A surface crowded with arginine and lysine poses a chemical problem for a binder. Acidic side chains can pair with those charges, but water competes for every pair. Nonpolar contacts avoid that competition, provided the shapes fit. The site here, on the regulatory protein RecX from Reinekea, mixes basic residues with tyrosines and a few aliphatic side chains.

The target sequence: MSIWNAALGLLARREYSQHELKSKLSGKFPDSGEEIEQVLARLIDQGLQSDERYVDMWLNSQIEKGRGPVRITYDARQKGIAHLMESAMQAKNIDWFELAAACLQRKFSAVADQKEKARAYRFLSYRGFNPDMIRYAVEQLSTSDSSSFH

The starting design, a 91-residue minibinder: LERELRRLRRQVAQAQQVADDRLGEAREQEEEEEMAEKARALERMLDRLESLEDQVGDLQFILEVDPGAEDIRQAIQALEAAIARVARALQ

Structure prediction before any mutation:
Amino acid sequence: MSIWNAALGLLARREYSQHELKSKLSGKFPDSGEEIEQVLARLIDQGLQSDERYVDMWLNSQIEKGRGPVRITYDARQKGIAHLMESAMQAKNIDWFELAAACLQRKFSAVADQKEKARAYRFLSYRGFNPDMIRYAVEQLSTSDSSSFH
Amino acid sequence: LERELRRLRRQVAQAQQVADDRLGEAREQEEEEEMAEKARALERMLDRLESLEDQVGDLQFILEVDPGAEDIRQAIQALEAAIARVARALQ
Repeated sequence: MSIWNAALGLLARREYSQHELKSKLSGKFPDSGEEIEQVLARLIDQGLQSDERYVDMWLNSQIEKGRGPVRITYDARQKGIAHLMESAMQAKNIDWFELAAACLQRKFSAVADQKEKARAYRFLSYRGFNPDMIRYAVEQLSTSDSSSFH
Repeated sequence: LERELRRLRRQVAQAQQVADDRLGEAREQEEEEEMAEKARALERMLDRLESLEDQVGDLQFILEVDPGAEDIRQAIQALEAAIARVARALQ
């Protein structure tokens, strides 16, 4: 199996970052570093691999999973795409505060006491939201409880 | 009489040839179905690996936020063992 055909097989399944694709090909074809670089350059030139398409797809999937920007940035370092995150997030114009509030509302019906508030903070912290976003989400849930009074 | 037997013998031979052809087609169909089932099983295993790796990622991030969560550390160890078992089955 050629390096080119192996790369096409991977890309036929899904988008890959250049970094991740290189890592997988290097594992399959040790001692072929220069040939792998030539294959990657060809794939990019032909538009078959694109970090921009990968980042767009990947960021959408993370948002759909209800992950906050702290977690997404942490994971982006592992995938070799951290350098693309600032512009990608700006382009999507994501309202992280509203996303945190929606995420909390799906899991909690109310935050009535300090024990439940601590659970909500931990839950959203574990999802990767920062303290300001969590405070906003908890406040929105508390206000929503009051408005249902009508 | 002799003509009727010869005709009947030809009809039987034709019927046997059709049956043999259909048996060959059925065997090819069975082999294709078996390969498709193995491909689906492989896809399910790869999907399970991705799911397990995603779960490990979730727990690793929890440890980044809360380093003293011993129950999370133990859950990671269990998941890594499960990943190793699935990866071995794929070899």

All structures and outcomes here come from computational prediction, and real binding may differ.

At the start, the binder's second helix does most of the touching. Its E43, D47, E50, D54 and D58 form salt bridges along the target's R13, R14, K65, R67 and R71. Further along, binder F61 lies against target V70, R71, Y74, Y126 and G128. Each trial mutates the running best, which is initially this design.

In trial 1, K38->R/E64->Y is predicted to help binding. Binder position 38, in the second helix, makes no lasting contact with the target as either residue. Position 64 rests against target Y74 before and after, but now offers an aromatic ring in place of a carboxylate. That may be the better partner for a tyrosine, though neither mutation is tested alone. Binder E50 loses its salt bridge to target R13, yet this variant becomes the running best.

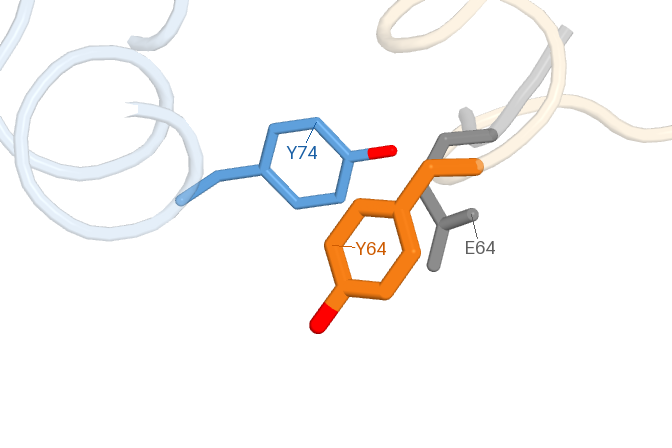
E64->Y beside target Y74, with the old side chain in gray, the new one in orange and target residues in blue. Here and below, any dashes link polar atoms that lie close in one sampled model; the text counts only contacts that most of the models share.

Trial 2, E50->D/F61->R, is computed to be strongly unfavorable for binding. The model can no longer place the binder reliably, so there are no new contacts to read. Binder E50 only grazed target R14, whereas F61 filled a largely nonpolar patch. Putting a positive charge there, beside target R71, is a plausible cause, but this trial cannot separate the two mutations.

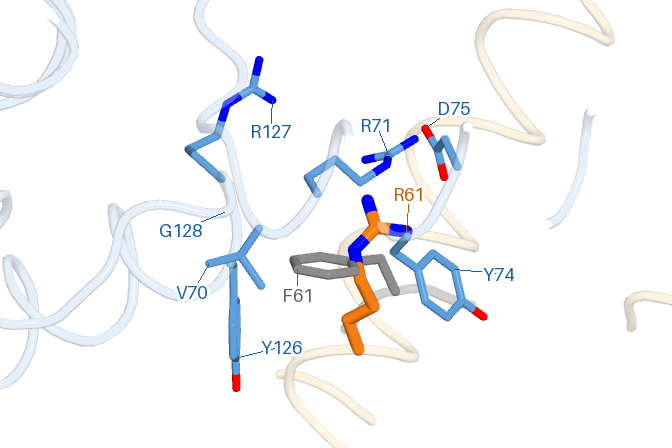
F61->R laid onto the earlier pose, with target V70, R71, Y74, Y126 and G128.

With D20->H in trial 3, the binder is predicted to outperform the running best. This position in the first helix trades a salt bridge to target K24 for contact with target L10, while binder Q16 picks up a hydrogen bond to K24. The histidine ring probably covers the leucine in a way aspartate cannot, and the lysine still has a partner. The mutation is kept, even though binder E53 now sits near the like charge of target E20.

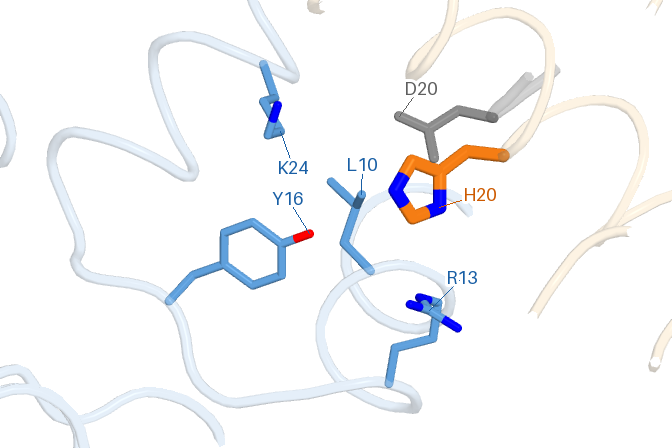
D20->H among target L10, R13, Y16 and K24.

In trial 4, H20->Y/G57->K/V65->M appears to impair modelled binding severely. The tyrosine fails to keep histidine's contact with target L10, the lysine only skims target R71, and binder residue 65 moves from target Y126 to V70. The whole pose shifts, breaking the links from binder Q16, D21 and L46 to target K24, K28 and R13, respectively. Three larger side chains may be more than this fit can absorb, but none can be blamed individually.

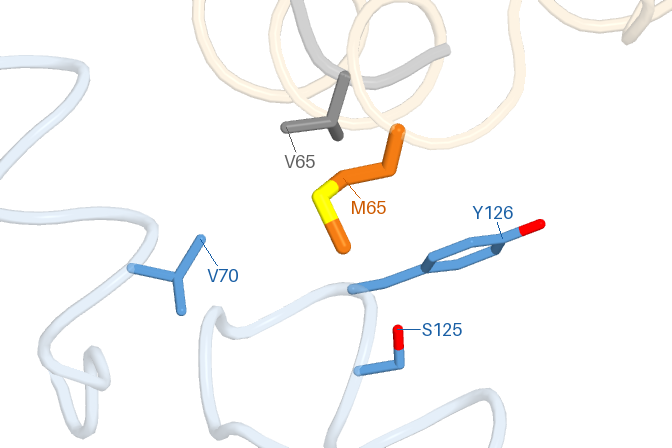
V65->M with target V70, S125 and Y126.

For trial 5, E50->D/V65->I is expected to be binding-neutral. The shorter acid at binder position 50 switches its salt bridge from target R14 to R13. Isoleucine, branched like valine, keeps the contact with target Y126 and also reaches S125. The added contact brings no evident benefit, and the running best stands.

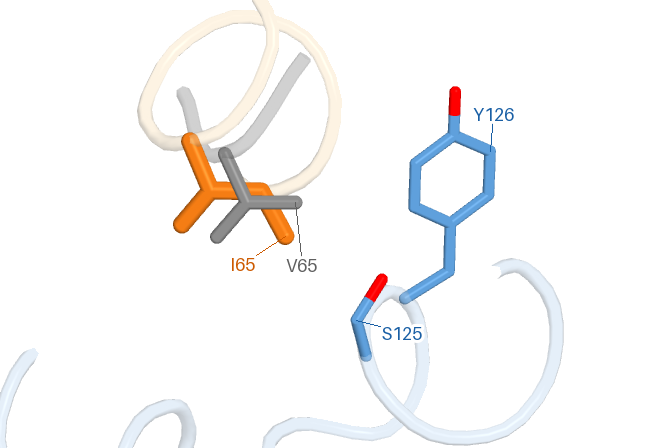
V65->I next to target S125 and Y126.

Trial 6 takes E50->D alone, and it is neutral for predicted binding. Aspartate again pairs with target R13 in place of R14, so either arginine seems to serve. This suggests that V65->I was itself harmless, and it points to F61->R as the source of the loss in trial 2.

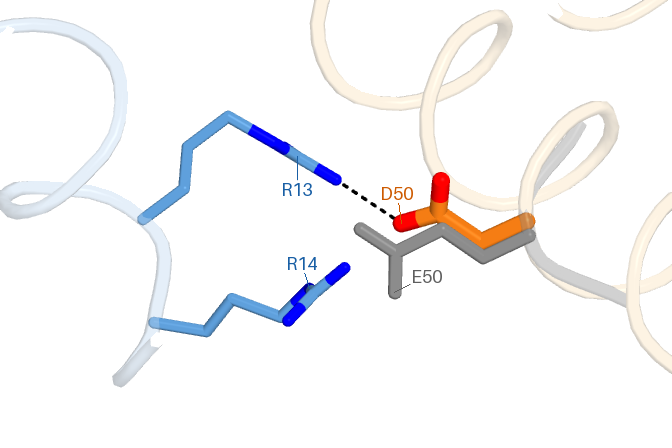
E50->D with target R13 and R14.

Given E43->K/D54->M in trial 7, the binder underperforms the running best in the prediction. Binder residue 43, which was only brushing target R13, loses touch as a lysine. Methionine at 54 leans on target K65 but cannot replace the aspartate's salt bridges to K65 and R67. The first helix also loses its contacts with target L10, K24 and K28. Both mutations make the binder less negative against a positive surface, which probably contributes. Neither is kept.

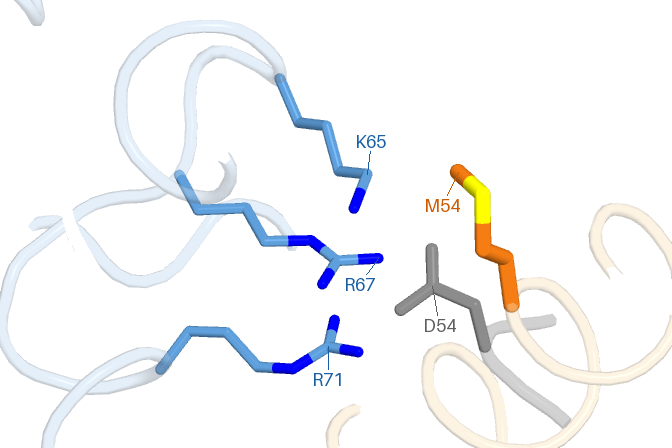
D54->M near target K65, R67 and R71.

In trial 8, R22->Q/Q60->E/A78->R appears to improve computed binding to the target. Binder positions 22 and 78, in the first and third helices, have no persistent target contact before or after. Position 60 remains at the fringe of target Y74. The contacts do not explain the gain, and all three mutations go forward together in the new running best.

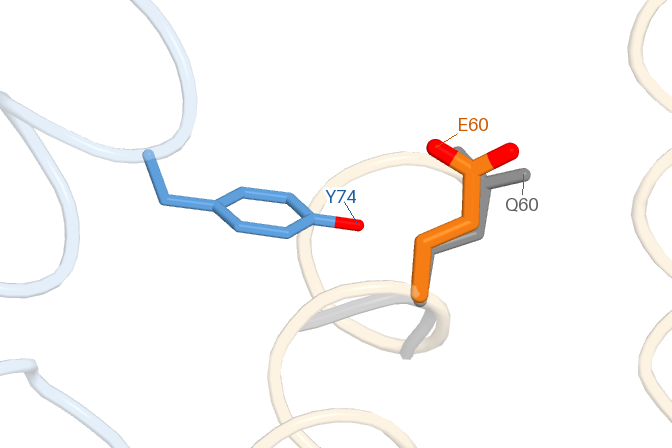
Q60->E beside target Y74.

In trial 9, L23->Q/E43->D is predicted to hinder binding greatly. Binder L23, in the first helix, lightly touched target R13, and glutamine does not hold that contact. E43 forms a salt bridge with R13 in the current running best, but the shorter aspartate hardly reaches it. Binder Q16, Q17 and H20 also lose their contacts with target K24, K28 and L10. Either mutation, or both, may unsettle how the first helix sits.

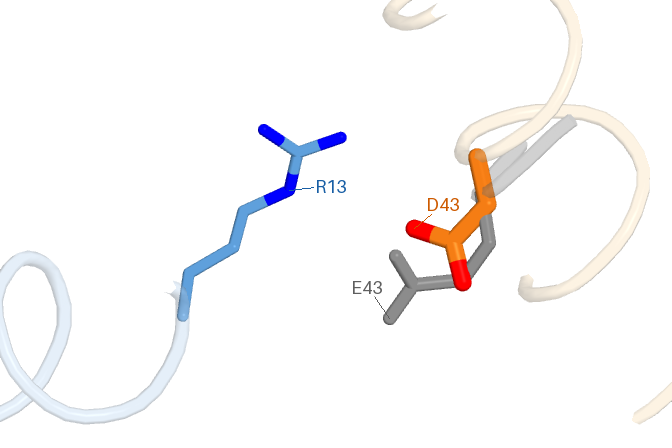
E43->D with target R13.

Trial 10, Q16->E/D54->Q, is unfavorable for modelled binding. At binder position 16, the hydrogen bond to target K24 becomes a salt bridge. At 54, the salt bridges to target K65 and R67 give way to a hydrogen bond with K65. Overall charge is unchanged, so placement seems to matter. Both trials that remove D54 fare worse, which suggests an acid belongs there, although each includes another mutation.

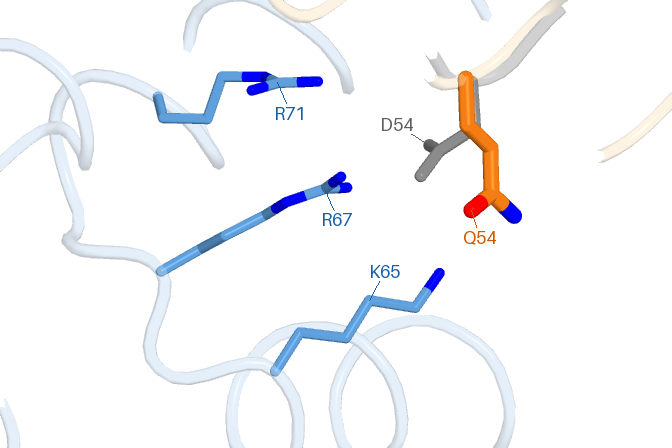
D54->Q near target K65, R67 and R71.

Carrying E50->D/F61->L in trial 11, the binder is expected to fall far below the running best. No dependable arrangement of the complex emerges. Since E50->D was neutral alone, suspicion falls on the leucine. It is hydrophobic and adds no charge, so the patch between target Y74 and Y126 may need more than a greasy side chain.

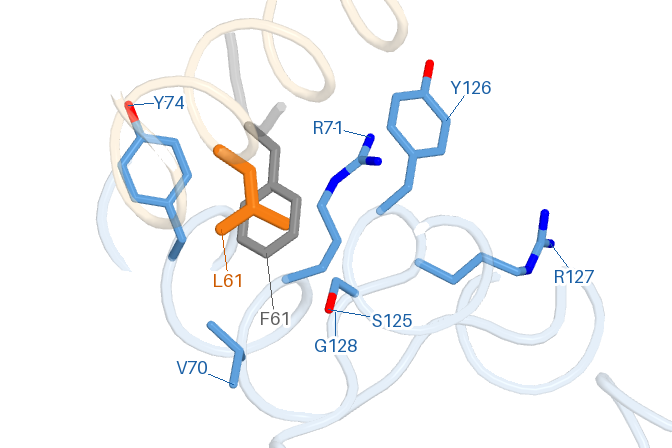
F61->L with target V70, R71, Y74, Y126 and G128.

In trial 12, D58->L appears to impair predicted binding. Aspartate bridged target R67 and R71, while leucine merely lies along R71. Binder D54 gains a salt bridge to R71 and binder Q17 hydrogen-bonds to the backbone of target K28, but these do not make up the difference. This single mutation is direct support for an acid between the two arginines, and D58 stays.

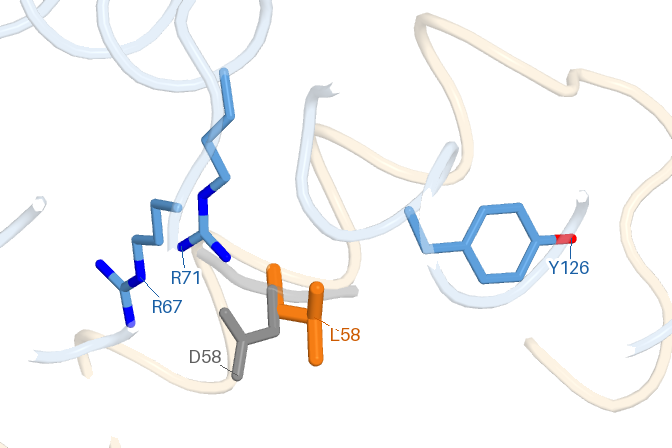
D58->L with target R67, R71 and Y126.

For trial 13, G57->N/F61->I/D66->E is computed to hinder binding badly. Beforehand, binder G57 sat at the edge of target R71, and D66, in the loop after the second helix, both touched and hydrogen-bonded to target Y126. Afterward, the binder's position is too uncertain to assign contacts. Losing the ring at 61 would fit the earlier results, but the other mutations could contribute.

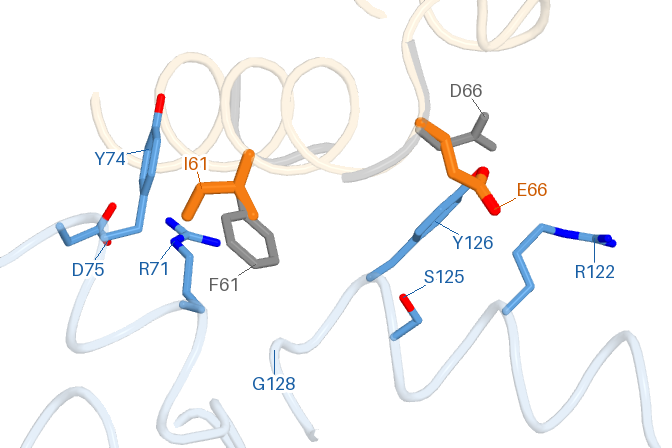
F61->I and D66->E laid onto the earlier pose, with target R71, Y74, S125, Y126 and G128.

Trial 14, E50->T, comes out neutral for predicted binding. Threonine gives up the salt bridge to target R14 and forms nothing lasting in its place. Unlike the acid at binder position 58, this one seems dispensable, perhaps because water solvates the separated charges about as well. With no gain, the running best keeps E50.

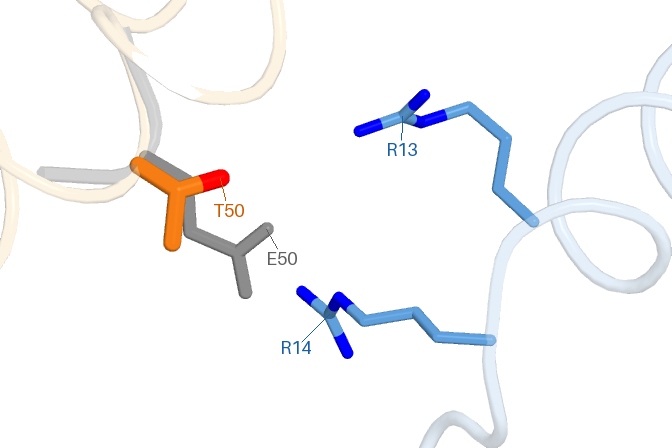
E50->T with target R13 and R14.

With F61->L alone in trial 15, the binder trails the running best by a wide predicted margin. Leucine retains contact with target R71 but loses V70, Y74, Y126 and G128, and binder Y64 comes away from target Y74. The mutation is thus enough to account for trial 11. The broad, flat phenyl ring apparently spans the patch and helps seat its neighbors.

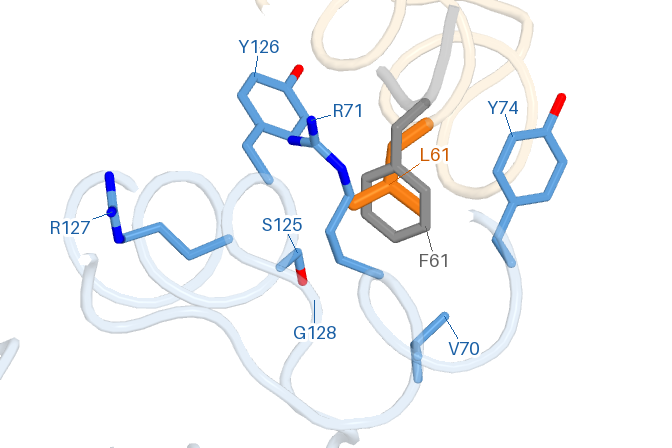
F61->L among target V70, R71, Y74, Y126 and G128.

In trial 16, F61->V appears to impair modelled binding sharply. Valine, smaller still, likewise reaches only target R71. Binder E60 settles against target Y74, but binder V65 and D66 no longer nestle against target Y126. Again the damage spreads beyond the mutated position, as might be expected if F61 anchors this end of the helix.

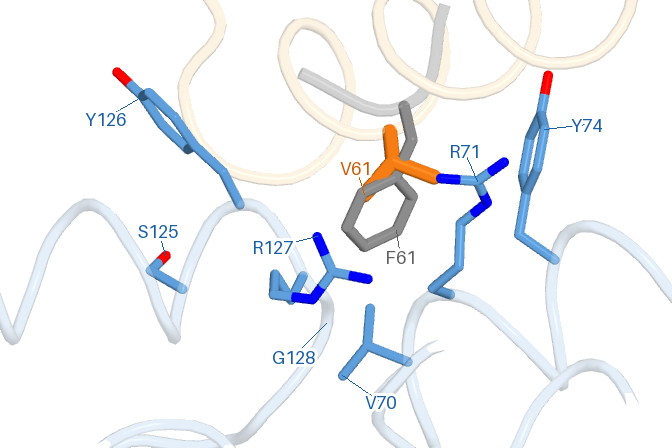
F61->V among target V70, R71, Y74, Y126 and G128.

The best design overall is the one from trial 8, carrying D20->H/R22->Q/K38->R/Q60->E/E64->Y/A78->R. Its interface is modelled with confidence, and it is predicted to bind far better than the start.

Its sequence: LERELRRLRRQVAQAQQVAHDQLGEAREQEEEEEMAERARALERMLDRLESLEDQVGDLEFILYVDPGAEDIRQAIQRLEAAIARVARALQ

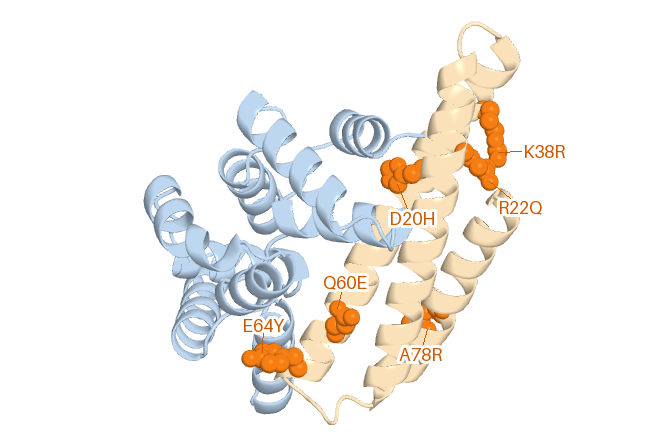
The final complex, with the target in pale blue, the binder in pale orange and side chains that differ from the start as orange spheres.

Above all, the predictions favor phenylalanine at binder position 61, set among target V70, R71, Y74, Y126 and G128. Every variant with an aliphatic or basic residue there does far worse. Around it, the best design places Y64 against target Y74, and I62, V65 and D66 against target Y126. Isoleucine also seems acceptable at 65.

Next, they favor acids facing the target's K65, R67 and R71: clearly at binder position 58, and probably at 54. Glutamate at 43 and leucine at 23, near target R13, are prudent to retain, though they were changed only in combination. Position 50 is forgiving, accepting aspartate or threonine. On the first helix, the models prefer histidine to aspartate at 20, where it meets target L10, with binder Q16 and D21 tending to target K24 and K28.

What the predictions argue against is giving up the ring at 61, neutralizing the central acids, or making combined changes that pull the first helix away from the target.